# Side-chain substitutions in a minibinder against Bacteroides beta-galactosidase

The site on Bacteroides beta-galactosidase posed a problem of mixed chemistry. Its strands and loops placed aliphatic side chains and prolines beside acidic and basic groups, so a binder had to cover nonpolar surface while leaving charges either hydrated or paired.

Target sequence: MEKLPKELLSEDKNTRVSVAYEAETAVMKGKFQKKEHRKQMGVFFSKGNSIEWNVSTGLVQVYALRFKYMNTSGKPIPVLMKFIDAKRVVLKEDIQIFPETPDKWKMMSTTTGTFINAGHYKVLLSADTMEGLAFDALDIQ

Starting minibinder of 75 residues: MSLEEYALEYARQSLKRSGFKDEKEIESGLESVRELPNLVRYLGYRYMRDNGLLSDEEKLEARNFARNHGFIEED

Folding the sequences together gives this model.
């Protein structure tokens, strides 16, 4: 059996189907390295300050936004999260804290906070620095 | 209030919306935010804008700051 699609591997106990958007396909600013860790490709920031995913939704619902990440910096890292529609309207803007993790991938989750129409959106994370953060994917469910 | 005080109040409200329930977790997050001067300035401007505390000149300054520091998407 070939490797399962990432969205199937990231599915939790929720019956909703998740769609995974790989971090390596996002738009990054700063200094970063794409590398494999624990059998999954990730984007590892050394002096980066943003990562932006382009995502598509097919249903009208409140979506879970799940970040698969590591934070080996030794402290929690706060970032600004924006959920942005195709007309550049910021639909949600919140601080997300990425807690310290051991040297393995963990999930940090939030939601869109309101019902979202089918369409194309951007999920932007930004801060002064994201040094010590690594991202595997953004799962939308 | 100072810009930092506005920023930390905005951050506190944001952390609560994100599901942080323990005051120790919230205070730890705020201490982490305090260490990021550009984020603090951005959040302070956001609080002031949301509360009608910015002049038209300050709104432009805040927008330019956010763009220059990557808090607004570039096209």
């Amino acid at each position: 059996m070939e490797k399962l699609p990432k969205e199937l591997l990231s599915e939790d106990k929720n019956t909703r189907v998740s769609v995974a958007y790989e971090a390596e396909t996002a738009v990054m600013k700063g200094k970063f390295q794409k590398k494999e860790h624990r059998k999954q490709m990730g984007v590892f920031f050394s002096k980066g300050n943003s990562i932006e995913w382009n995502v598509s939704t097919g249903l009208v619902q409140v979506y879970a936004l799940r970040f698969k990440y590591m934070n080996t910096s030794g402290k929690p890292i706060p970032v600004l999260m924006k959920f942005i529609d195709a007309k550049r309207v910021v639909l949600k803007e919140d601080i997300q804290i990425f807690p310290e993790t051991p040297d393995k991938w963990k999930m940090m989750s939030t939601t869109t906070g309101t019902f979202i129409n089918a369409g194309h959106y951007k999920v932007l994370l930004s801060a002064d620095t994201m040094e010590g953060l690594a991202f595997d994917a953004l799962d939308i469910q | 209030m100072s810009l930092e005080e506005y920023a930390l109040e905005y951050a506190r409200q944001s952390l609560k919306r994100s599901g942080f329930k323990d005051e120790k977790e919230i205070e730890s997050g705020l201490e982490s935010v305090r260490e990021l001067p550009n984020l603090v300035r951005y959040l302070g401007y956001r609080y002031m804008r949301d509360n009608g505390l910015l002049s038209d000149e300050e709104k432009l300054e805040a927008r330019n700051f956010a763009r220059n520091h990557g808090f607004i998407e570039e096209d």

However plausible, the structures and binding effects described here were all computed rather than measured. In each round, a script made substitutions in the running best, which was initially the starting design. All substitutions refer to binder residues.

## Round 1: S32L

The grip of the S32L variant on the target was predicted to tighten greatly. In helix 2, serine had touched only target P78, whereas leucine reached target P76, P78 and I97. Although some contacts changed elsewhere, the gain probably came from covering this nonpolar patch, since proline rings offer hydrocarbon faces that suit leucine. The variant became the running best.

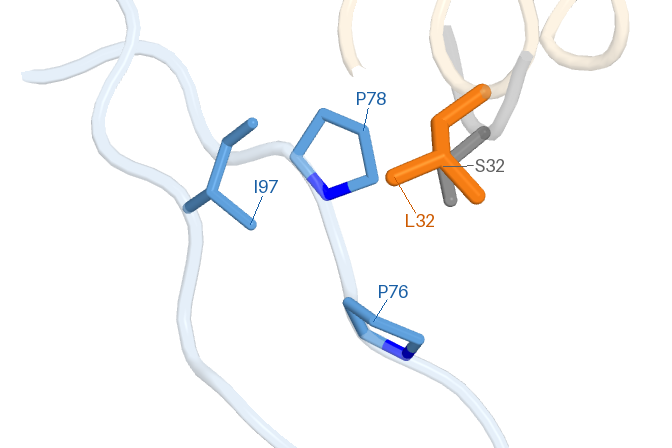
S32L with target P76, P78 and I97, showing the old side chain in gray, the new one in orange and target residues in blue. Each close-up shows one of several predicted models, with close polar atoms joined by dashes; some don't hold up in repeat predictions, and the text doesn't count them.

## Round 2: Y10L and L15I

The Y10L/L15I variant was expected to bind about as strongly as the running best. In helix 1, Y10 had grazed target E93, and leucine found no steady partner. Isoleucine at position 15 kept target I97 but lost I95. These small losses appeared tolerable, and neither substitution was kept.

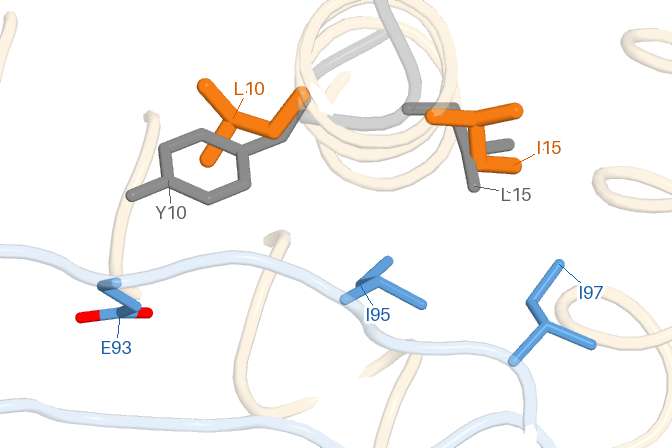
L15I and Y10L with target E93, I95 and I97.

## Round 3: L32M and L43Q

The predicted consequence of L32M with L43Q was greatly weakened binding. Methionine retained target P76 and P78 but lost I97, while glutamine placed a polar amide in helix 3 near target L80 and I95. The binder shifted, and its E74 lost contacts. Either methionine's flexibility or the amide's nonpolar surroundings could have been responsible. Both were discarded.

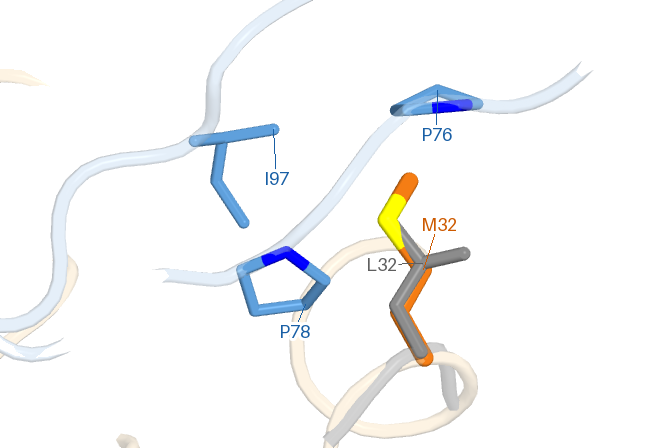
L32M with target P76, P78 and I97.

## Round 4: R46I

R46I gave a binder modelled as on par with the running best. A salt bridge from helix 3 to target E93 became a simple packing contact, while binder Y10 and S14 gained hydrogen bonds. The bridge therefore seemed dispensable, or its loss was offset. The running best stood.

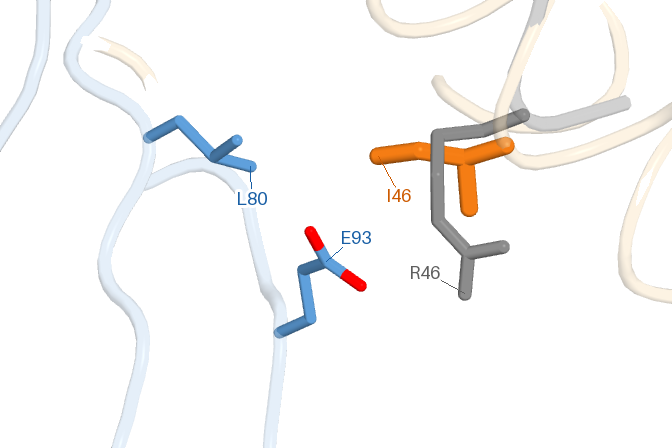
R46I with target L80 and E93.

## Round 5: N38Q and L39V

The N38Q/L39V variant was computed to associate far less readily than the running best. Both original residues, early in helix 3, had hydrogen-bonded to target D128 through their backbones. The variant could not be placed reliably, so its contacts were unknown. Valine, branched close to the backbone, may have disturbed this turn, but its effect was not isolated. The pair was dropped.

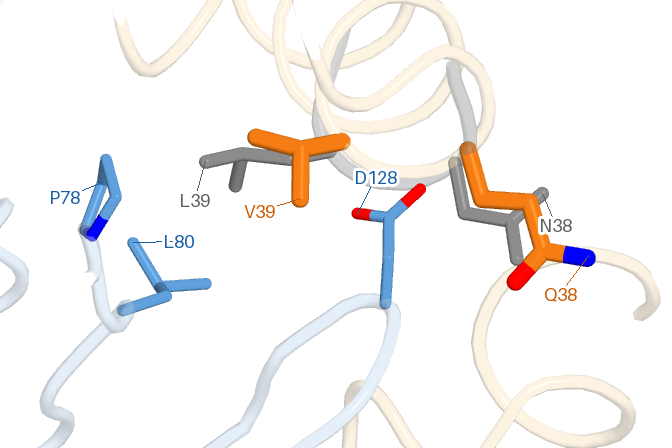
L39V and N38Q, laid onto the earlier design's pose, with target P78, L80 and D128.

## Round 6: Y10W and S18E

With Y10W and S18E, the predicted grip tightened. In helix 1, tryptophan lay against target L80, E93 and I95, where tyrosine had only brushed E93. Glutamate gave up serine's hydrogen bond to the target I95 backbone, kept one to Q96, and added another to T110 and a salt bridge to K92. These partners plausibly offset the like charge of nearby target D94. This round could not apportion the credit, and both substitutions were carried forward.

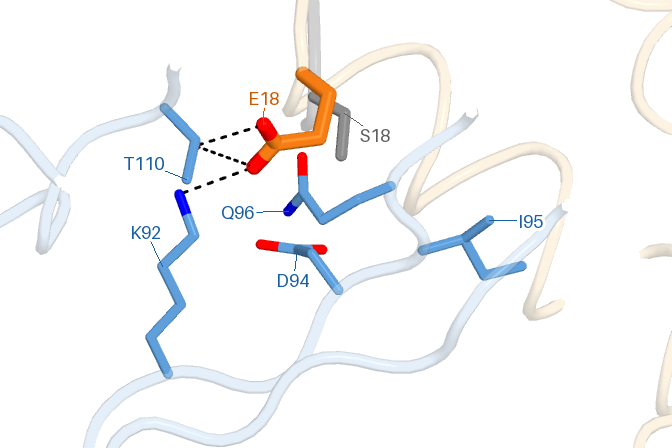
S18E with target K92, D94, I95, Q96 and T110.

## Round 7: L39H and G70D

The L39H/G70D variant was expected to bind much less strongly. Histidine kept the backbone bond to target D128, added a side-chain bond to it and touched A127. In the binder's C-terminal loop, aspartate traded glycine's backbone bond to target S126 for a salt bridge to K29. The binder moved, and its F71 lost target S126, suggesting that the new polar contacts came at the expense of overall fit. Neither substitution was retained.

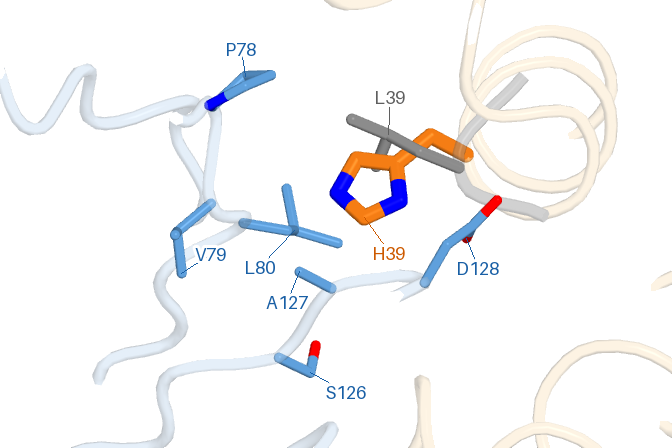
L39H with target P78, V79, L80, S126, A127 and D128.

## Round 8: R17H and P37V

R17H with P37V resulted in a large loss of predicted binding. Binder R17 had formed a salt bridge with target D94, and P37 had skimmed target D128; the variant had no dependable placement. Histidine is shorter than arginine and mostly neutral, and proline often favors the start of a helix, so either change could have hurt. Both were rejected.

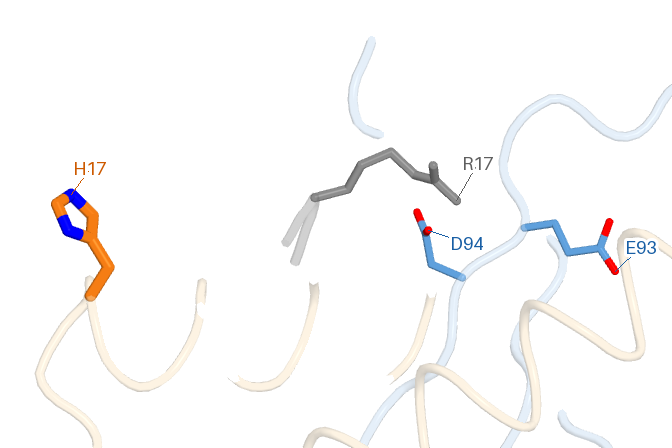
R17H, laid onto the earlier design's pose, with target E93 and D94.

## Round 9: D75W

D75W gave a binder modelled as looser than the running best. The terminal aspartate had paired with target R88, whereas tryptophan made no lasting contact, and binder F71 lost target L80. Charge pairing apparently served this position better than aromatic bulk, and aspartate stayed.

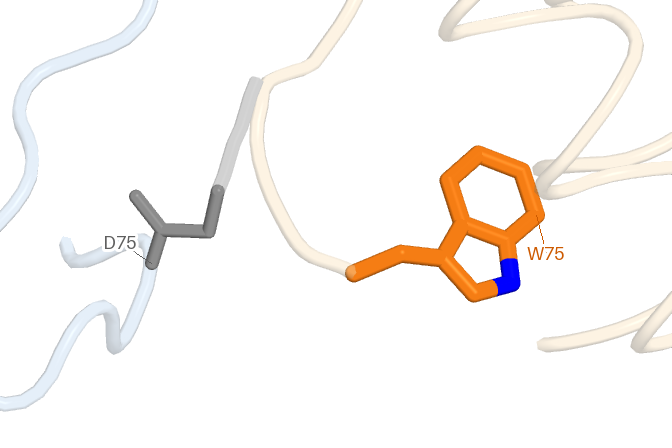
D75W, with the old binder laid onto the new pose and no target residue near enough to draw.

## Round 10: R17W

The R17W variant was computed to associate far less readily. The salt bridge from helix 1 to target D94 disappeared, as did binder S14's hydrogen bond to that residue, and the new tryptophan found no stable partner. Binder W10 now touched target D94, but packing presumably could not replace polar partners for a carboxylate. Arginine was retained.

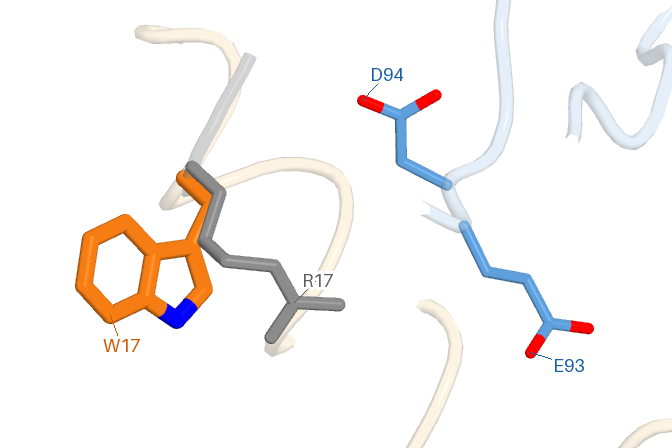
R17W with target E93 and D94.

## Round 11: L36S and E74V

The predicted grip of the L36S/E74V variant neither tightened nor loosened appreciably. Serine, in the loop before helix 3, kept target D128 but lost P78, which binder L39 now touched. Valine gave up the salt bridge to target K29 but met V27 and formed a backbone bond to E52. These exchanges may have balanced, and the running best was unchanged.

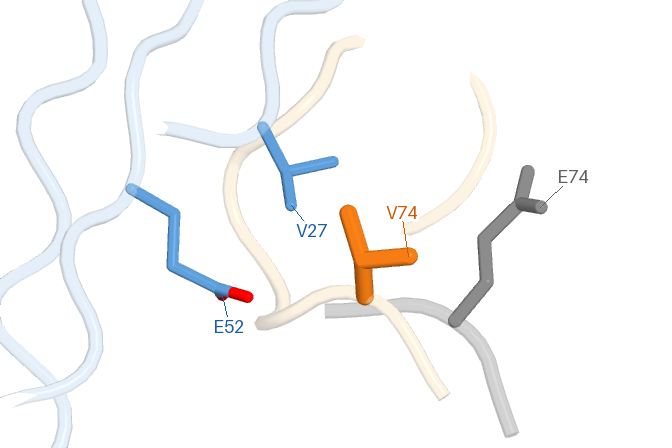
E74V with target V27 and E52, the old binder laid onto the new pose.

## Round 12: V33E and F71L

The V33E/F71L variant was expected to bind far less strongly. Binder V33 had rested against target P78, and F71 had spanned target L80, S126 and A127. No trustworthy arrangement emerged for the variant. A charge facing proline and the loss of a broad aromatic ring were both plausible causes, and the pair was discarded.

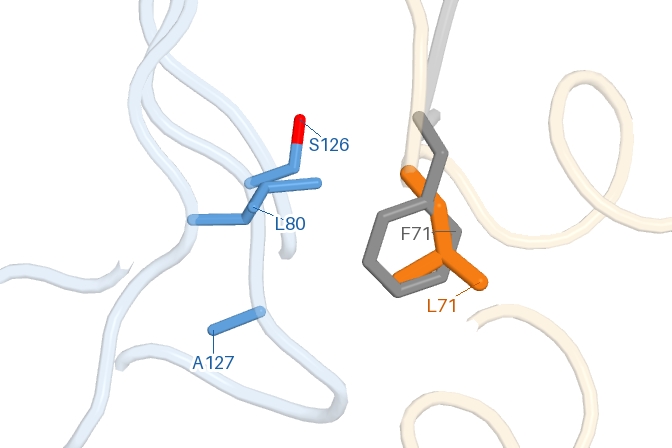
F71L, laid onto the earlier design's pose, with target L80, S126 and A127.

## Round 13: V33Y and E35W

The computed consequence of V33Y with E35W was much weaker binding. In helix 2, V33 had contacted target P78, while E35 had lacked a steady partner. The variant's position was too uncertain for contacts to explain the result, although crowding by the larger rings was conceivable. Neither was kept.

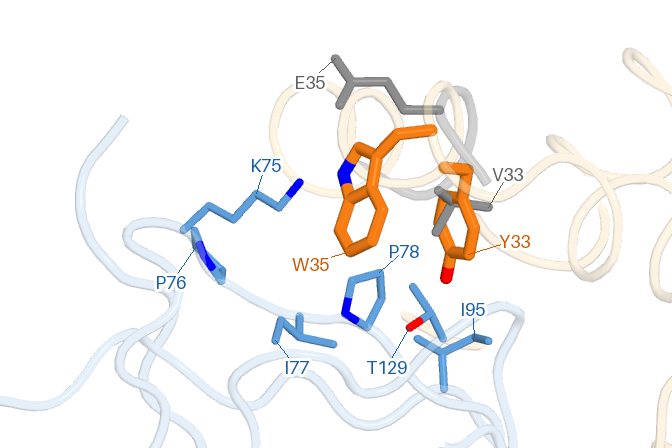
V33Y and E35W with target K75, P76, I77, P78, I95 and T129.

## Round 14: A11V and P37D

A11V with P37D gave a binder modelled as far looser than the running best. The original residues had made only glancing contact with target I95 and D128, respectively, and the variant could not be positioned reliably. Valine may have crowded helix 1, or aspartate may have repelled target D128. Both were dropped.

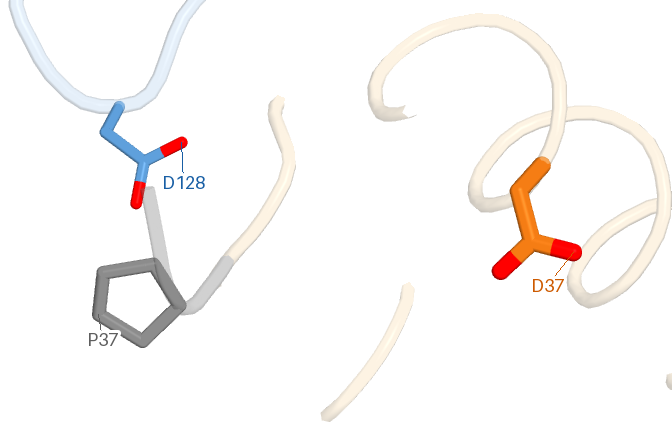
P37D, laid onto the earlier design's pose, with target D128.

## Round 15: W10Y

The W10Y variant was predicted to associate about as readily as the running best. Restoring tyrosine reduced the packing against target L80, E93 and I95 to a faint contact with E93. Because this cost little, S18E probably supplied most of the gain in round 6. The running best kept W10.

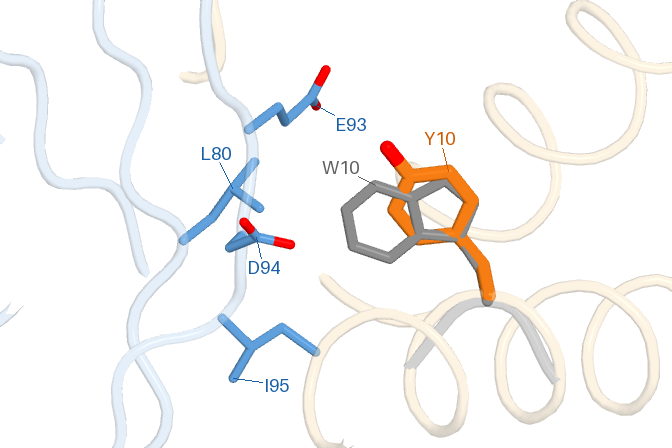
W10Y with target L80, E93, D94 and I95.

## Round 16: I72L and E73P

The modelled grip of the I72L/E73P variant tightened. Position 72 remained at the margin of target K29, K82 and L124. Proline gave up glutamate's salt bridges to target R88 and K122, but removed a like charge near E52 and lay against I84. Binder E74 gained a backbone bond to target E52, and binder L43 met target L80. Reduced repulsion or a stiffer loop may have helped, though neither substitution was tested alone. Both entered the running best.

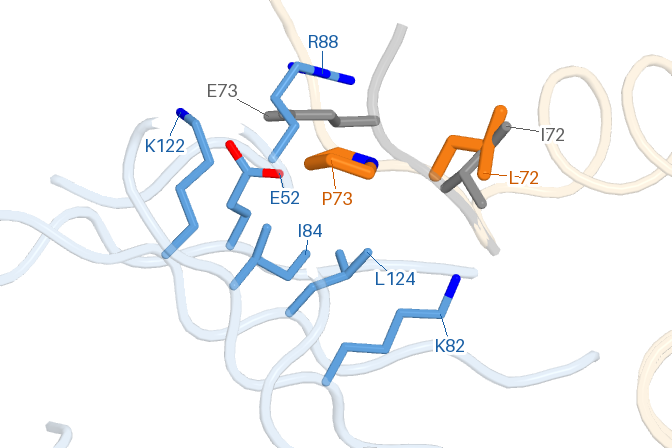
E73P and I72L with target E52, K82, I84, R88, K122 and L124.

## Round 17: E18L and F71G

The E18L/F71G variant was expected to bind much less strongly. Leucine still touched target D94 and Q96 but could not reproduce the polar bonds to K92, Q96 and T110. Glycine lost the ring's packing against target L80 and S126, along with the backbone bond to K82. Two likely anchors were thus removed together, leaving their shares unresolved. The variant was rejected.

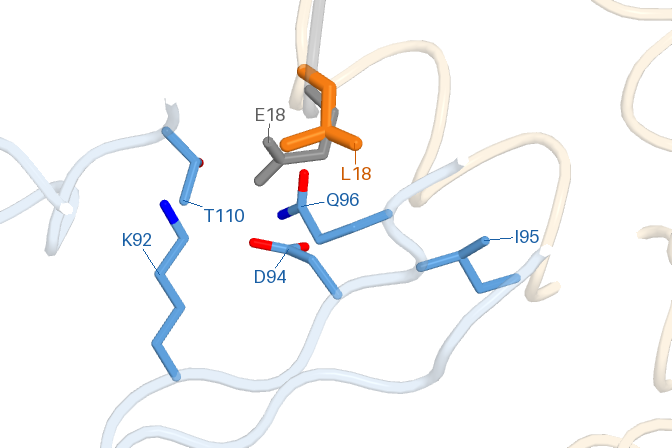
E18L with target K92, D94, I95, Q96 and T110.

## Round 18: L43F and E74D

L43F with E74D led to weakened predicted binding. Phenylalanine contacted target L80 and I95, as leucine had. The shorter aspartate lost target V27 and K29 while making backbone bonds to E52 and R88. Since losing the K29 bridge had been tolerated in round 11, the lost V27 contact or the bulk at binder position 43 might have mattered more. Neither substitution was adopted.

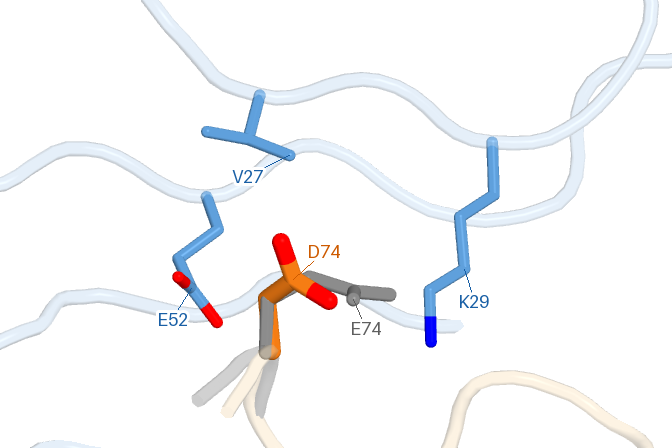
E74D with target V27, K29 and E52.

## Round 19: L36M

L36M gave a binder computed to be on par with the running best. Methionine preserved leucine's contacts with target P78 and D128, consistent with their similar size and nonpolar character. A new salt bridge between binder E35 and target K75 brought no evident benefit, and leucine stayed.

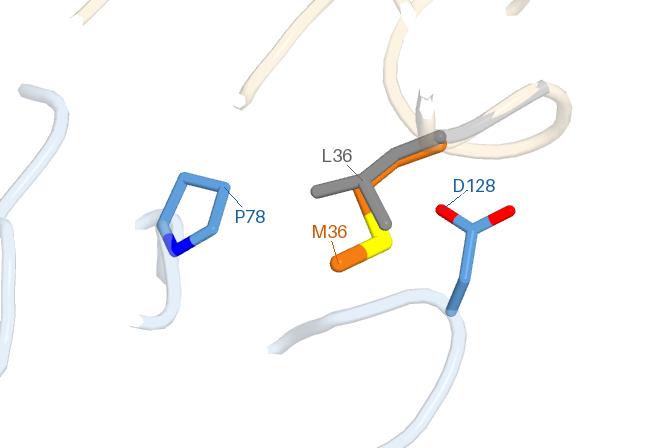
L36M with target P78 and D128.

## The final design and what the predictions favored

The overall best design came from round 16. It carried Y10W, S18E, S32L, I72L and E73P, had a confidently modelled interface, and was predicted to bind far better than the starting design.

Final sequence: MSLEEYALEWARQSLKREGFKDEKEIESGLELVRELPNLVRYLGYRYMRDNGLLSDEEKLEARNFARNHGFLPED

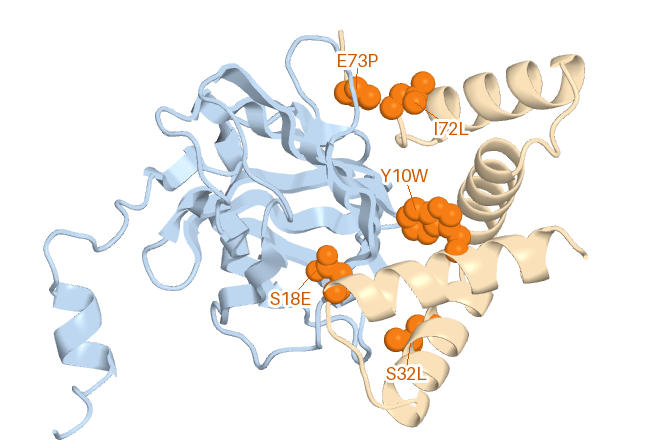
The whole final complex, with the target in pale blue, the binder in pale orange and side chains that differ from the start as orange spheres.

The predictions most clearly favored leucine at binder position 32, covering target P76 and P78, and charged side chains with matching partners. These were arginine at 17 for target D94, aspartate at 75 for target R88 and, by inference from the reversion, glutamate at 18 for target K92, Q96 and T110.

On the weaker evidence of paired substitutions, they favored an aromatic ring at binder position 71 over target L80 and S126, compact aliphatic residues at 33 and 43, and proline at 73 beside target I84. They also favored preserving binder residues 37 to 39 and G70, where the backbone engaged target D128 and S126. Binder Y42 contacted target L80, K82 and E93 but was never varied, while binder positions 10, 15, 36 and 46 tolerated the alternatives tried.

The predictions argued against replacing the charges at binder positions 17 and 75 with tryptophan and, less certainly, against polar or bulky residues at 33 and 43. Added contacts did not rescue variants in which the binder had shifted on the target.